# Tuning an antibody against a DUF4440 domain

The surface this antibody Fv covers combines a short helix, neighbouring strands and the loops between them, and it mixes charged side chains with aromatic and aliphatic ones. It belongs to a DUF4440 domain-containing protein from a Rhodospirillaceae bacterium.

Target sequence: MTRRDELVTEVVDLLARYQQAIETGTRDEIQTMVHLPVGYITEDDVQMRERYPFDPVKLREVTGFHHGKSEYDVIAVDETKAHIQITATRMRADDSPIEYVSAFYILQKRDGTWKIAAFSGIRTEA

Starting antibody: VH: EVQLQQSGAEVVRSGASVKLSCTASGFSLTDSIMHWVKQRPEKGLEWIGWIVPGIGTIYVPKFQGKATMTADTSSNTAYLQLSSLTSEDTAVYYCNAEGIWGYDEYDYWGQGTLVTVSA VL: DIVMTQSQKFMSTSVGDRVSITCKASQNVPYYLAWYQQKPGQSPKLMIYSNSYRHTGVPDRFTGSGSGTDFTLTISNMQSEDLADYFCQQSLSGTITFGAGTKLELK

Predicted structure:
């Protein structure tokens, strides 16, 4: 097992816990996996946010979001940073799709812990 | 500039219907939860429901059958139709947008539309 | 339905005062309490969201506090432009309800 393989395992494990928190958890739970303030790139600007910008409880309430299917592509990783492309389908309980998301995440390891430092998402309606 | 522009004041007869509009500029309705809120001086603010274009609507039970919310994403406009009008429907009606996909700082209000129901 | 109770309909105050407006929910509201300001002839303006976070552009003198069922909006060093109606709002369980409001008036 190479050092790169170990780092990939660590960052994918973080993102798996993050995706689980989006599906069944709260914003407070997600914020334990995010460096605050977090970088968030919108259509119009770049922001440093004191809170994670999405409320997963509200997302599930409003859209019927139940679960997602995600694929991870670790573009680059070293001992302190990781660049990861996530593609996901957000689905209702009956597996009908709500939307497709392509998101780029920048992770940073601080004090031995990987967390999300910045991200940008592109959404397409199903 | 971000803005919600509501249609002008309405004076309508009891028993008629009215359709109010709320047009967004500077952002897309497809990224928004659009709320409608009724305000009468003695009754305060009453939430009617929300519409998320392409996803669905929710109404408070007292407004079921009274209010109908629709949206036209091509014109970036939300609508509220009120039917079988009575004096109880005389109020200011606000549209309010918040982000589905963003942080809570995304909270825009229209200027309100006065509906006056005459006998 | 969650009932939001603001027990004081009116509060008399003076410029420079510390003012506390209270709101009580009929059941637990863990993360979805907001405070709105409304002046005559204007639409509501969001001041505090998620119990205690100031909305963009809201002065530091506005502070939201409380949890569960008991919430407080505090205005330190009250200014004349702060004279308005103040409403609490909850948005738990896909429904929104507002308090009846508290109107700040000069003594």
């Amino acid at each position: 097992m190479t050092r790169r393989d170990e780092l990939v395992t660590e960052v994918v494990d973080l993102l798996a816990r993050y995706q689980q928190a989006i599906e069944t958890g709260t914003r407070d739970e997600i914020q334990t996996m995010v460096h605050l303030p977090v970088g968030y790139i919108t259509e119009d600007d770049v922001q440093m946010r004191e809170r994670y910008p999405f409320d997963p409880v509200k997302l599930r309430e409003v859209t019927g979001f139940h679960h997602g299917k995600s694929e991870y592509d670790v573009i680059a990783v070293d001992e302190t940073k990781a660049h990861i492309q996530i593609t996901a389908t957000r689905m209702r309980a009956d597996d009908s799709p709500i939307e497709y998301v392509s998101a780029f995440y920048i992770l940073q390891k601080r004090d031995g812990t990987w967390k999300i430092a910045a991200f940008s998402g592109i959404r397409t309606e199903a | 500039e971000v803005q919600l522009q509501q249609s002008g004041a309405e004076v309508v007869r009891s028993g008629a219907s009215v359709k109010l509009s709320c047009t967004a500029s500077g952002f897309s309705l497809t990224d928004s939860i659009m709320h409608w809120v009724k305000q009468r001086p003695e009754k305060g603010l009453e939430w009617i429901g929300w519409i998320v274009p392409g996803i669905g609507t929710i109404y408070v039970p007292k407004f079921q059958g009274k209010a109908t919310m629709t949206a036209d994403t091509s014109s970036n406009t939300a609508y509220l139709q009120l039917s079988s009008l009575t004096s109880e429907d005389t109020a200011v009606y606000y549209c309010n947008a918040e982000g589905i996909w963003g942080y809570d700082e995304y909270d825009y209000w229209g200027q309100g539309t006065l509906v006056t129901v005459s006998a | 339905d969650i009932v939001m109770t603001q027990s004081q309909k009116f509060m008399s105050t003076s410029v420079g005062d510390r003012v506390s407006i209270t709101c009580k929910a009929s059941q637990n509201v863990p993360y979805y309490l907001a405070w709105y300001q409304q002046k005559p002839g204007q639409s509501p303006k969001l001041m505090i969201y998620s119990n205690s976070y100031r909305h963009t552009g809201v002065p530091d003198r506005f502070t939201g506090s409380g949890s569960g069922t008991d919430f407080t909006l505090t205005i330190s060093n009250m200014q004349s432009e702060d004279l308005a109606d103040y409403f609490c709002q909850q948005s738990l369980s896909g429904t929104i309800t507002f308090g009846a409001g508290t109107k700040l008036e000069l003594k």

Heavy-chain residues carry the prefix H:, light-chain residues L:, and target residues none. Numbering runs sequentially along each chain. Every structure here is computed, and each outcome reflects a predicted interface rather than a measured affinity. The starting antibody finds no reliable placement on the target. Each trial modifies the working design, the best so far, and is compared with it.

## Trial 1: H:G56->N/H:I100->K

With these changes in CDR-H2 and CDR-H3, predicted binding is stronger. The antibody now settles into a defined position, where H:N56 hydrogen-bonds to the backbone of V62 and H:K100 forms a salt bridge with E99. Both add polar groups that could help fix its orientation, though their contributions cannot be separated. This becomes the working design.

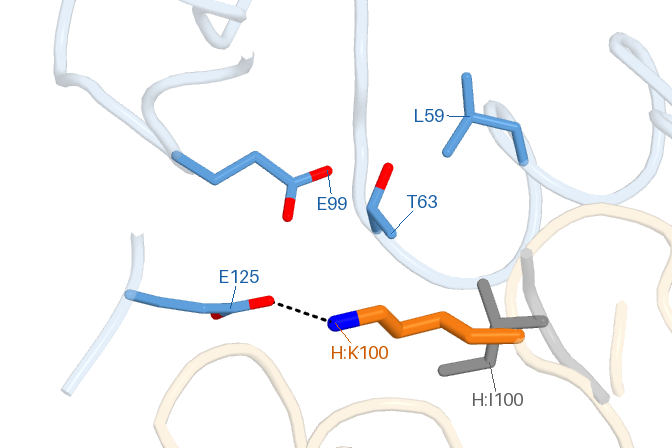
H:I100->K near L59, T63 and E99, with the old side chain gray, the new one orange and target residues blue. Only one of the repeated predictions is pictured each time, with dashes for its possible hydrogen bonds; some don't hold up in repeat predictions, and the text doesn't count them.

## Trial 2: H:W101->S/H:Y103->R

Replacing these CDR-H3 aromatics is predicted to impair binding. In the working design, H:W101 rests against F54, L59, T63 and E99 and makes a main-chain hydrogen bond with D55. H:Y103 lies against F54 and Y40 and hydrogen-bonds to the latter.

The variant has no dependable binding mode. Serine offers little packing surface, and arginine brings positive charge toward an arginine-rich face, so either could be responsible. Neither is kept.

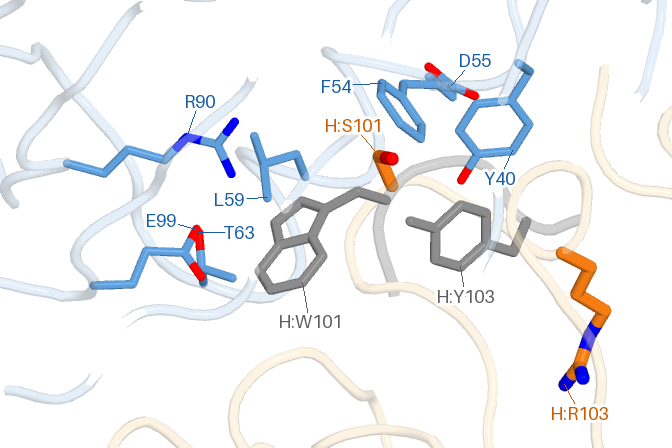
H:W101->S/H:Y103->R with Y40, F54, D55, L59, T63 and E99.

## Trial 3: H:W101->E/L:S93->N

The calculation favors this pair. H:E101 keeps the F54 contact and the main-chain bond to D55, gives up the tryptophan's other packing, and forms a salt bridge with R90. That pairing may outweigh both the lost surface and the like charge of nearby E99.

In CDR-L3, L:N93 only grazes E61, as the serine did. Elsewhere, the H:G102 backbone gains a hydrogen bond to R27, and L:Y31 meets V57. The contacts point toward the glutamate without isolating it, and both changes carry forward.

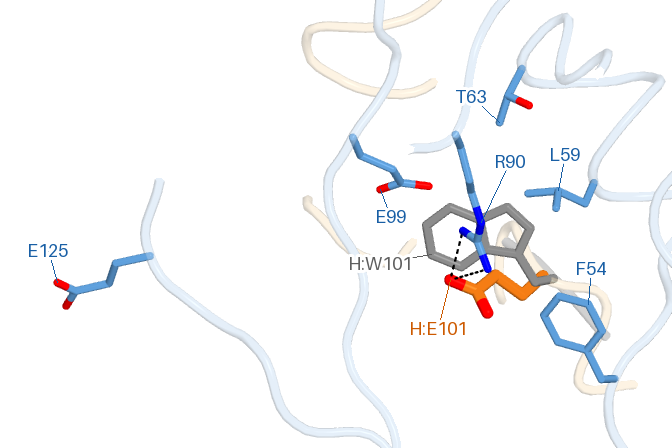
H:W101->E beside F54, R90 and E99.

## Trial 4: H:K100->Y

Predicted binding is weaker with tyrosine here. The ring lies along the helix, against K58, L59, V62 and T63, but the salt bridge to E99 is gone. The rest of the loop also suffers: H:E101 loses its bond to D55, H:G102 its bond to R27, and H:Y103 its contact with Y40. Lysine seems to hold CDR-H3 in a way that extra packing cannot replace, and it stays.

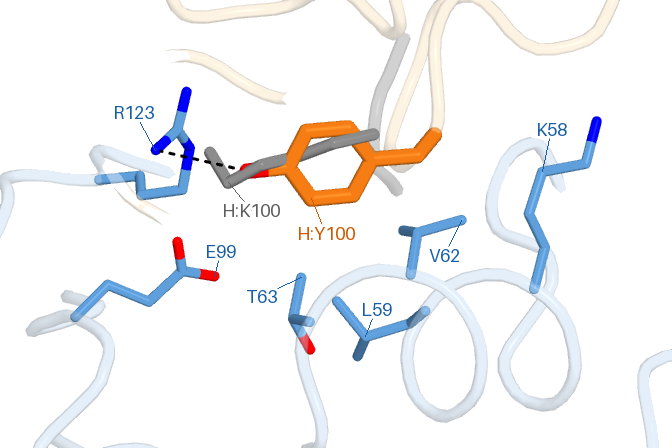
H:K100->Y among K58, L59, V62, T63 and E99.

## Trial 5: H:I55->L

This conservative CDR-H2 change is disfavored by the calculation. Leucine touches T63 and I98 just as isoleucine does, so the local contacts do not explain the result. The losses appear in CDR-H3, where H:G102 parts from R27, H:Y103 from Y40 and H:D104 from R51. Moving the side-chain branch may shift how the antibody sits. Isoleucine is retained.

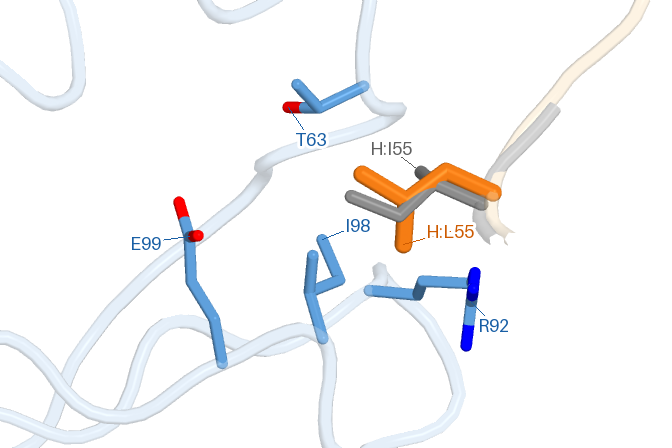
H:I55->L next to T63 and I98.

## Trial 6: H:K100->S/H:D104->S

The double serine variant is predicted to bind far worse. H:K100 had paired with E99, while H:D104 bridged R27 and R51 despite lying near the like-charged D55. Short, neutral serines cannot reproduce those interactions, and the model no longer places the antibody reliably. Losing charged anchors is the likely cause, though the share of each is unknown. Both charges stay.

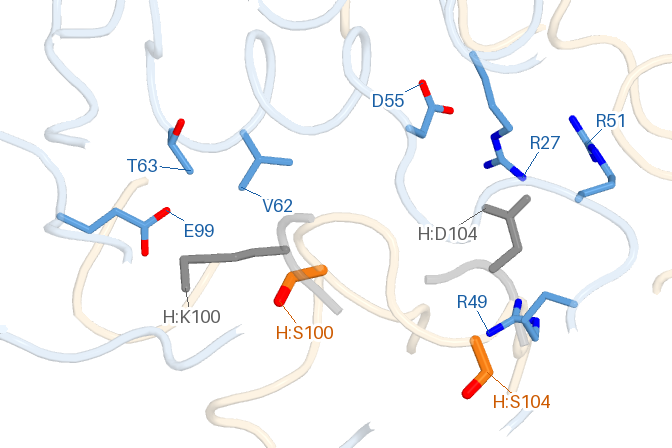
H:K100->S/H:D104->S with R27, R51, D55 and E99.

## Trial 7: H:D104->Q/H:E105->W

Predicted binding is much weaker here. These changes remove the carboxylates that pair H:D104 with R27 and R51 and H:E105 with R49, and no convincing complex remains. The arginine cluster appears to need acidic partners, although the bulk of tryptophan could also interfere. The working design is unchanged.

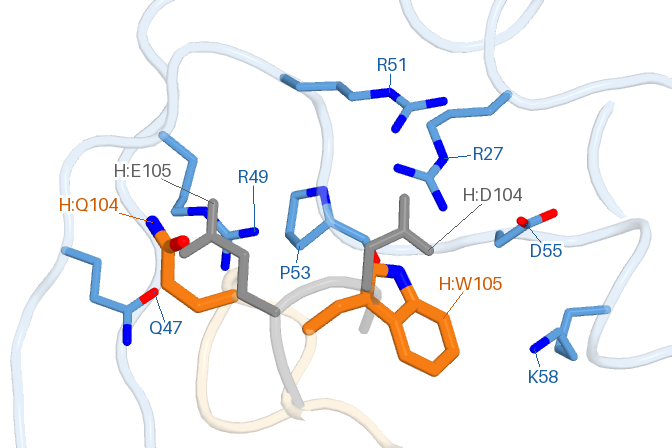
H:D104->Q/H:E105->W near R27, R49 and R51, with the variant laid onto the earlier design's pose.

## Trial 8: H:Y103->D

Aspartate at this position is predicted to improve binding. The tyrosine lay against Y40, P53 and F54. H:D103 keeps only the F54 contact and forms a salt bridge with R49, taking over from H:E105, which now simply leans on that arginine. L:Y31 loses touch with V57.

A smaller, polar side chain may fit better at this junction of aromatic and basic residues. The change joins the working design.

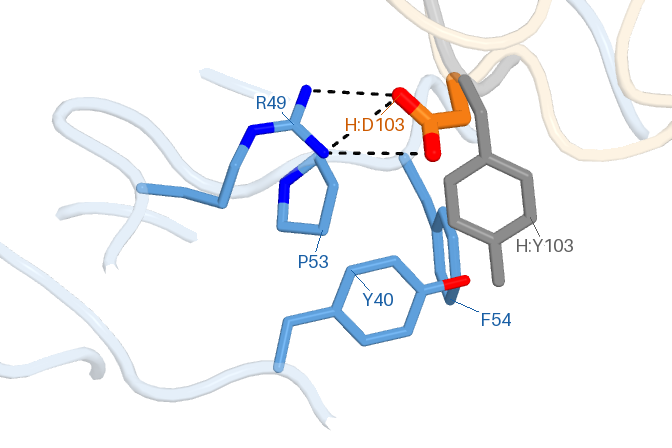
H:Y103->D with Y40, R49, P53 and F54.

## Trial 9: H:E98->D/H:G102->R

The calculation strongly disfavors these CDR-H3 changes. H:D98 preserves the salt bridge to K58, while H:R102 lies against F54 and loses the glycine's backbone bond to R27.

The surroundings rearrange. H:G99 gains a backbone bond to K58 and H:E101 reaches L59, but H:K100 approaches the like-charged R90. H:I33 leaves K58, H:D103 leaves F54, and H:D104 loses R27. The loop seems to be pushed out of register, and neither change is kept.

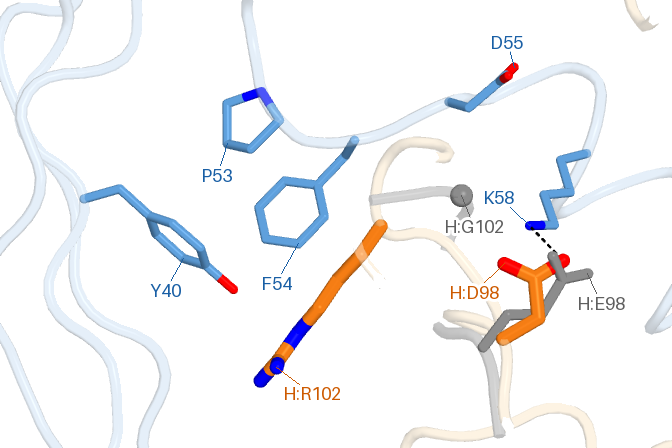
H:E98->D/H:G102->R near F54, D55 and K58.

## Trial 10: H:E98->D/H:E105->D

Shortening both glutamates is predicted to impair binding. H:D98 still pairs with K58, but H:I33 again loses its contact with that lysine, and H:D105 scarcely reaches R49. Since the charges are unchanged, reach probably matters at one or both sites. The glutamates remain.

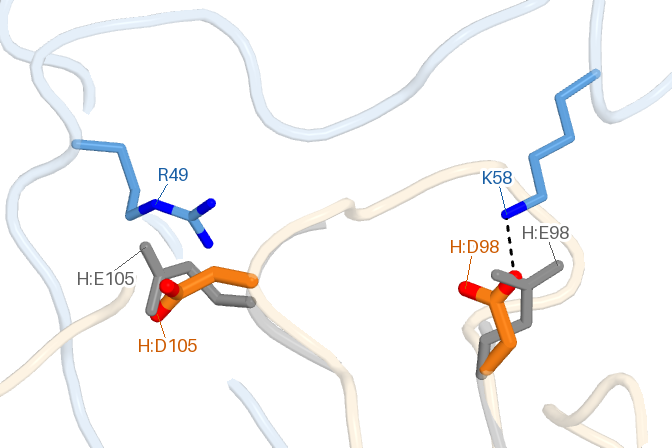
H:E98->D/H:E105->D with K58 and R49.

## Trial 11: H:S32->Q/H:G102->R

This variant is predicted to bind much worse. H:32, in CDR-H1, makes no lasting target contact as either residue. H:R102 hydrogen-bonds to Y40 in place of the backbone bond to R27.

H:D103 gains a main-chain bond with P53, H:E105 a salt bridge with R49, and L:N93 a backbone bond to E61. Against that, H:K100 leaves T63, H:D103 leaves F54, and H:D104 again loses R27. The new polar contacts apparently cannot compensate, and the pair is dropped.

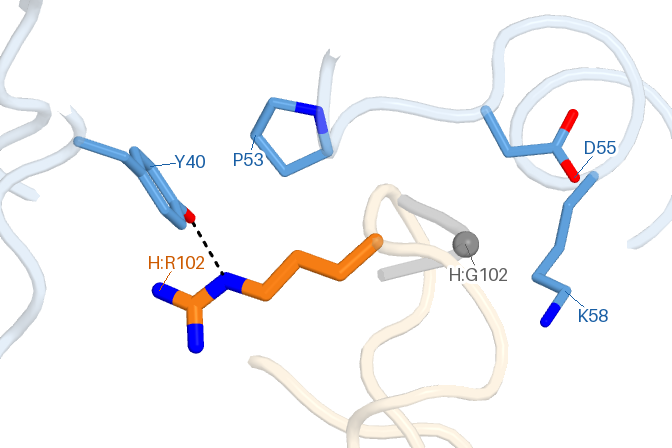
H:G102->R near Y40, P53, D55 and K58.

## Trial 12: H:D103->Q/L:N93->F

Predicted binding is essentially unchanged. H:Q103 keeps the F54 contact without the R49 salt bridge, and H:E105 also comes away from R49. Meanwhile L:F93 makes a backbone hydrogen bond to E61, and H:D104 gains a main-chain bond with P53. Either the charge at H:103 is dispensable or these gains offset its loss. The working design stays as it is.

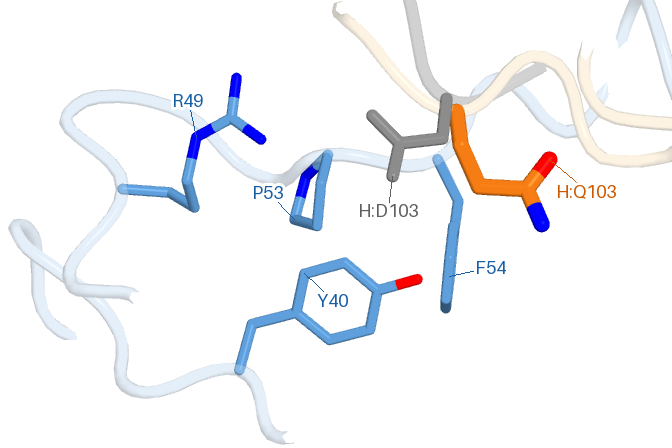
H:D103->Q beside Y40, R49, P53 and F54.

## Trial 13: H:G102->R

On its own, this change gives weaker predicted binding. Arginine lies against Y40 and F54 and hydrogen-bonds to Y40, but the R27 bond disappears. H:D103 loses both R49 and F54, and H:I33 loses K58. New backbone bonds from H:I55 to R92 and H:G99 to K58, plus H:E101 touching L59, do not make up the difference.

Glycine probably permits a close approach that a large, positive side chain disrupts, and it is retained. The penalty is smaller than in trials 9 and 11, suggesting that the accompanying changes there added to it.

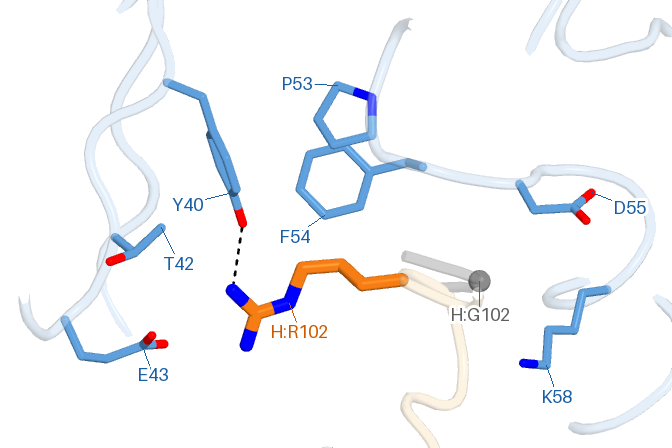
H:G102->R among Y40, F54, D55 and K58.

## Trial 14: H:I55->L/L:Y32->D

This combination is heavily disfavored by the calculation, and the antibody loses its defined placement. In the working design, H:I55 contacts T63 and I98, while L:Y32 in CDR-L1 rests on D55 and hydrogen-bonds to it. Aspartate would remove that ring and set a negative charge against another. This plausibly compounds the leucine penalty seen in trial 5, although L:Y32->D is never tested alone. Neither change is kept.

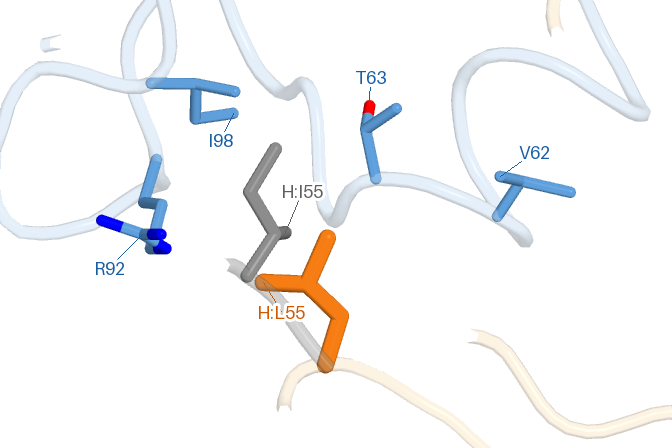
H:I55->L near V62, T63, R92 and I98.

## The resulting design

The best design overall comes from trial 8 and carries H:G56->N/H:I100->K/H:W101->E/H:Y103->D/L:S93->N. It is predicted to bind far better than the starting antibody, though the modelled interface is only moderately confident.

Final antibody: VH: EVQLQQSGAEVVRSGASVKLSCTASGFSLTDSIMHWVKQRPEKGLEWIGWIVPGINTIYVPKFQGKATMTADTSSNTAYLQLSSLTSEDTAVYYCNAEGKEGDDEYDYWGQGTLVTVSA VL: DIVMTQSQKFMSTSVGDRVSITCKASQNVPYYLAWYQQKPGQSPKLMIYSNSYRHTGVPDRFTGSGSGTDFTLTISNMQSEDLADYFCQQSLNGTITFGAGTKLELK

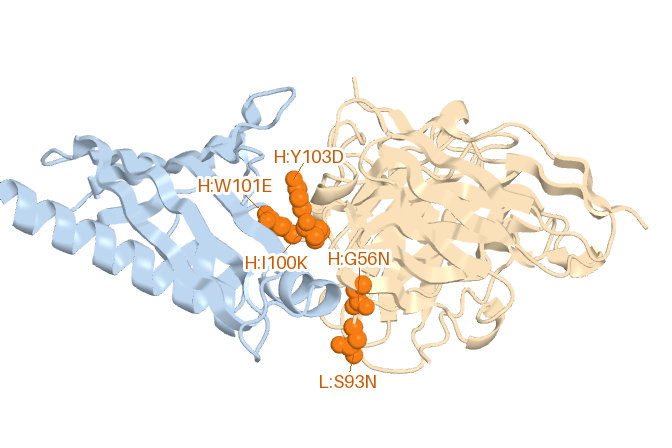
The whole final complex, with the target pale blue, the antibody pale orange and side chains that differ from the start as orange spheres.

## What this target wants

The predictions favor a largely acidic CDR-H3 whose charges match individual partners. H:E98 pairs with K58, H:E101 with R90, H:D103 with R49, and H:D104 with R27 and R51, while the basic H:K100 answers E99. They favor glycine at H:102 and a modest polar side chain against F54 at H:103, where charge may be optional. H:E105 supplies the length to reach R49.

Around this loop, the model keeps nonpolar contacts: H:I33, H:W50 and H:V52 cover V62, and H:I55 meets T63 and I98. The light chain contributes L:Y32 at D55, L:S50 and L:Y53 at R51, and the L:G94 backbone at E61.

The calculations argue against tyrosine at H:100, arginine at H:102 and leucine at H:55. From paired changes, they also caution against neutralizing H:D104, shortening the glutamates at H:98 and H:105, or placing an acid opposite D55. On this surface, they favor keeping the loop's charge pairs and backbone bonds in register over adding bulk.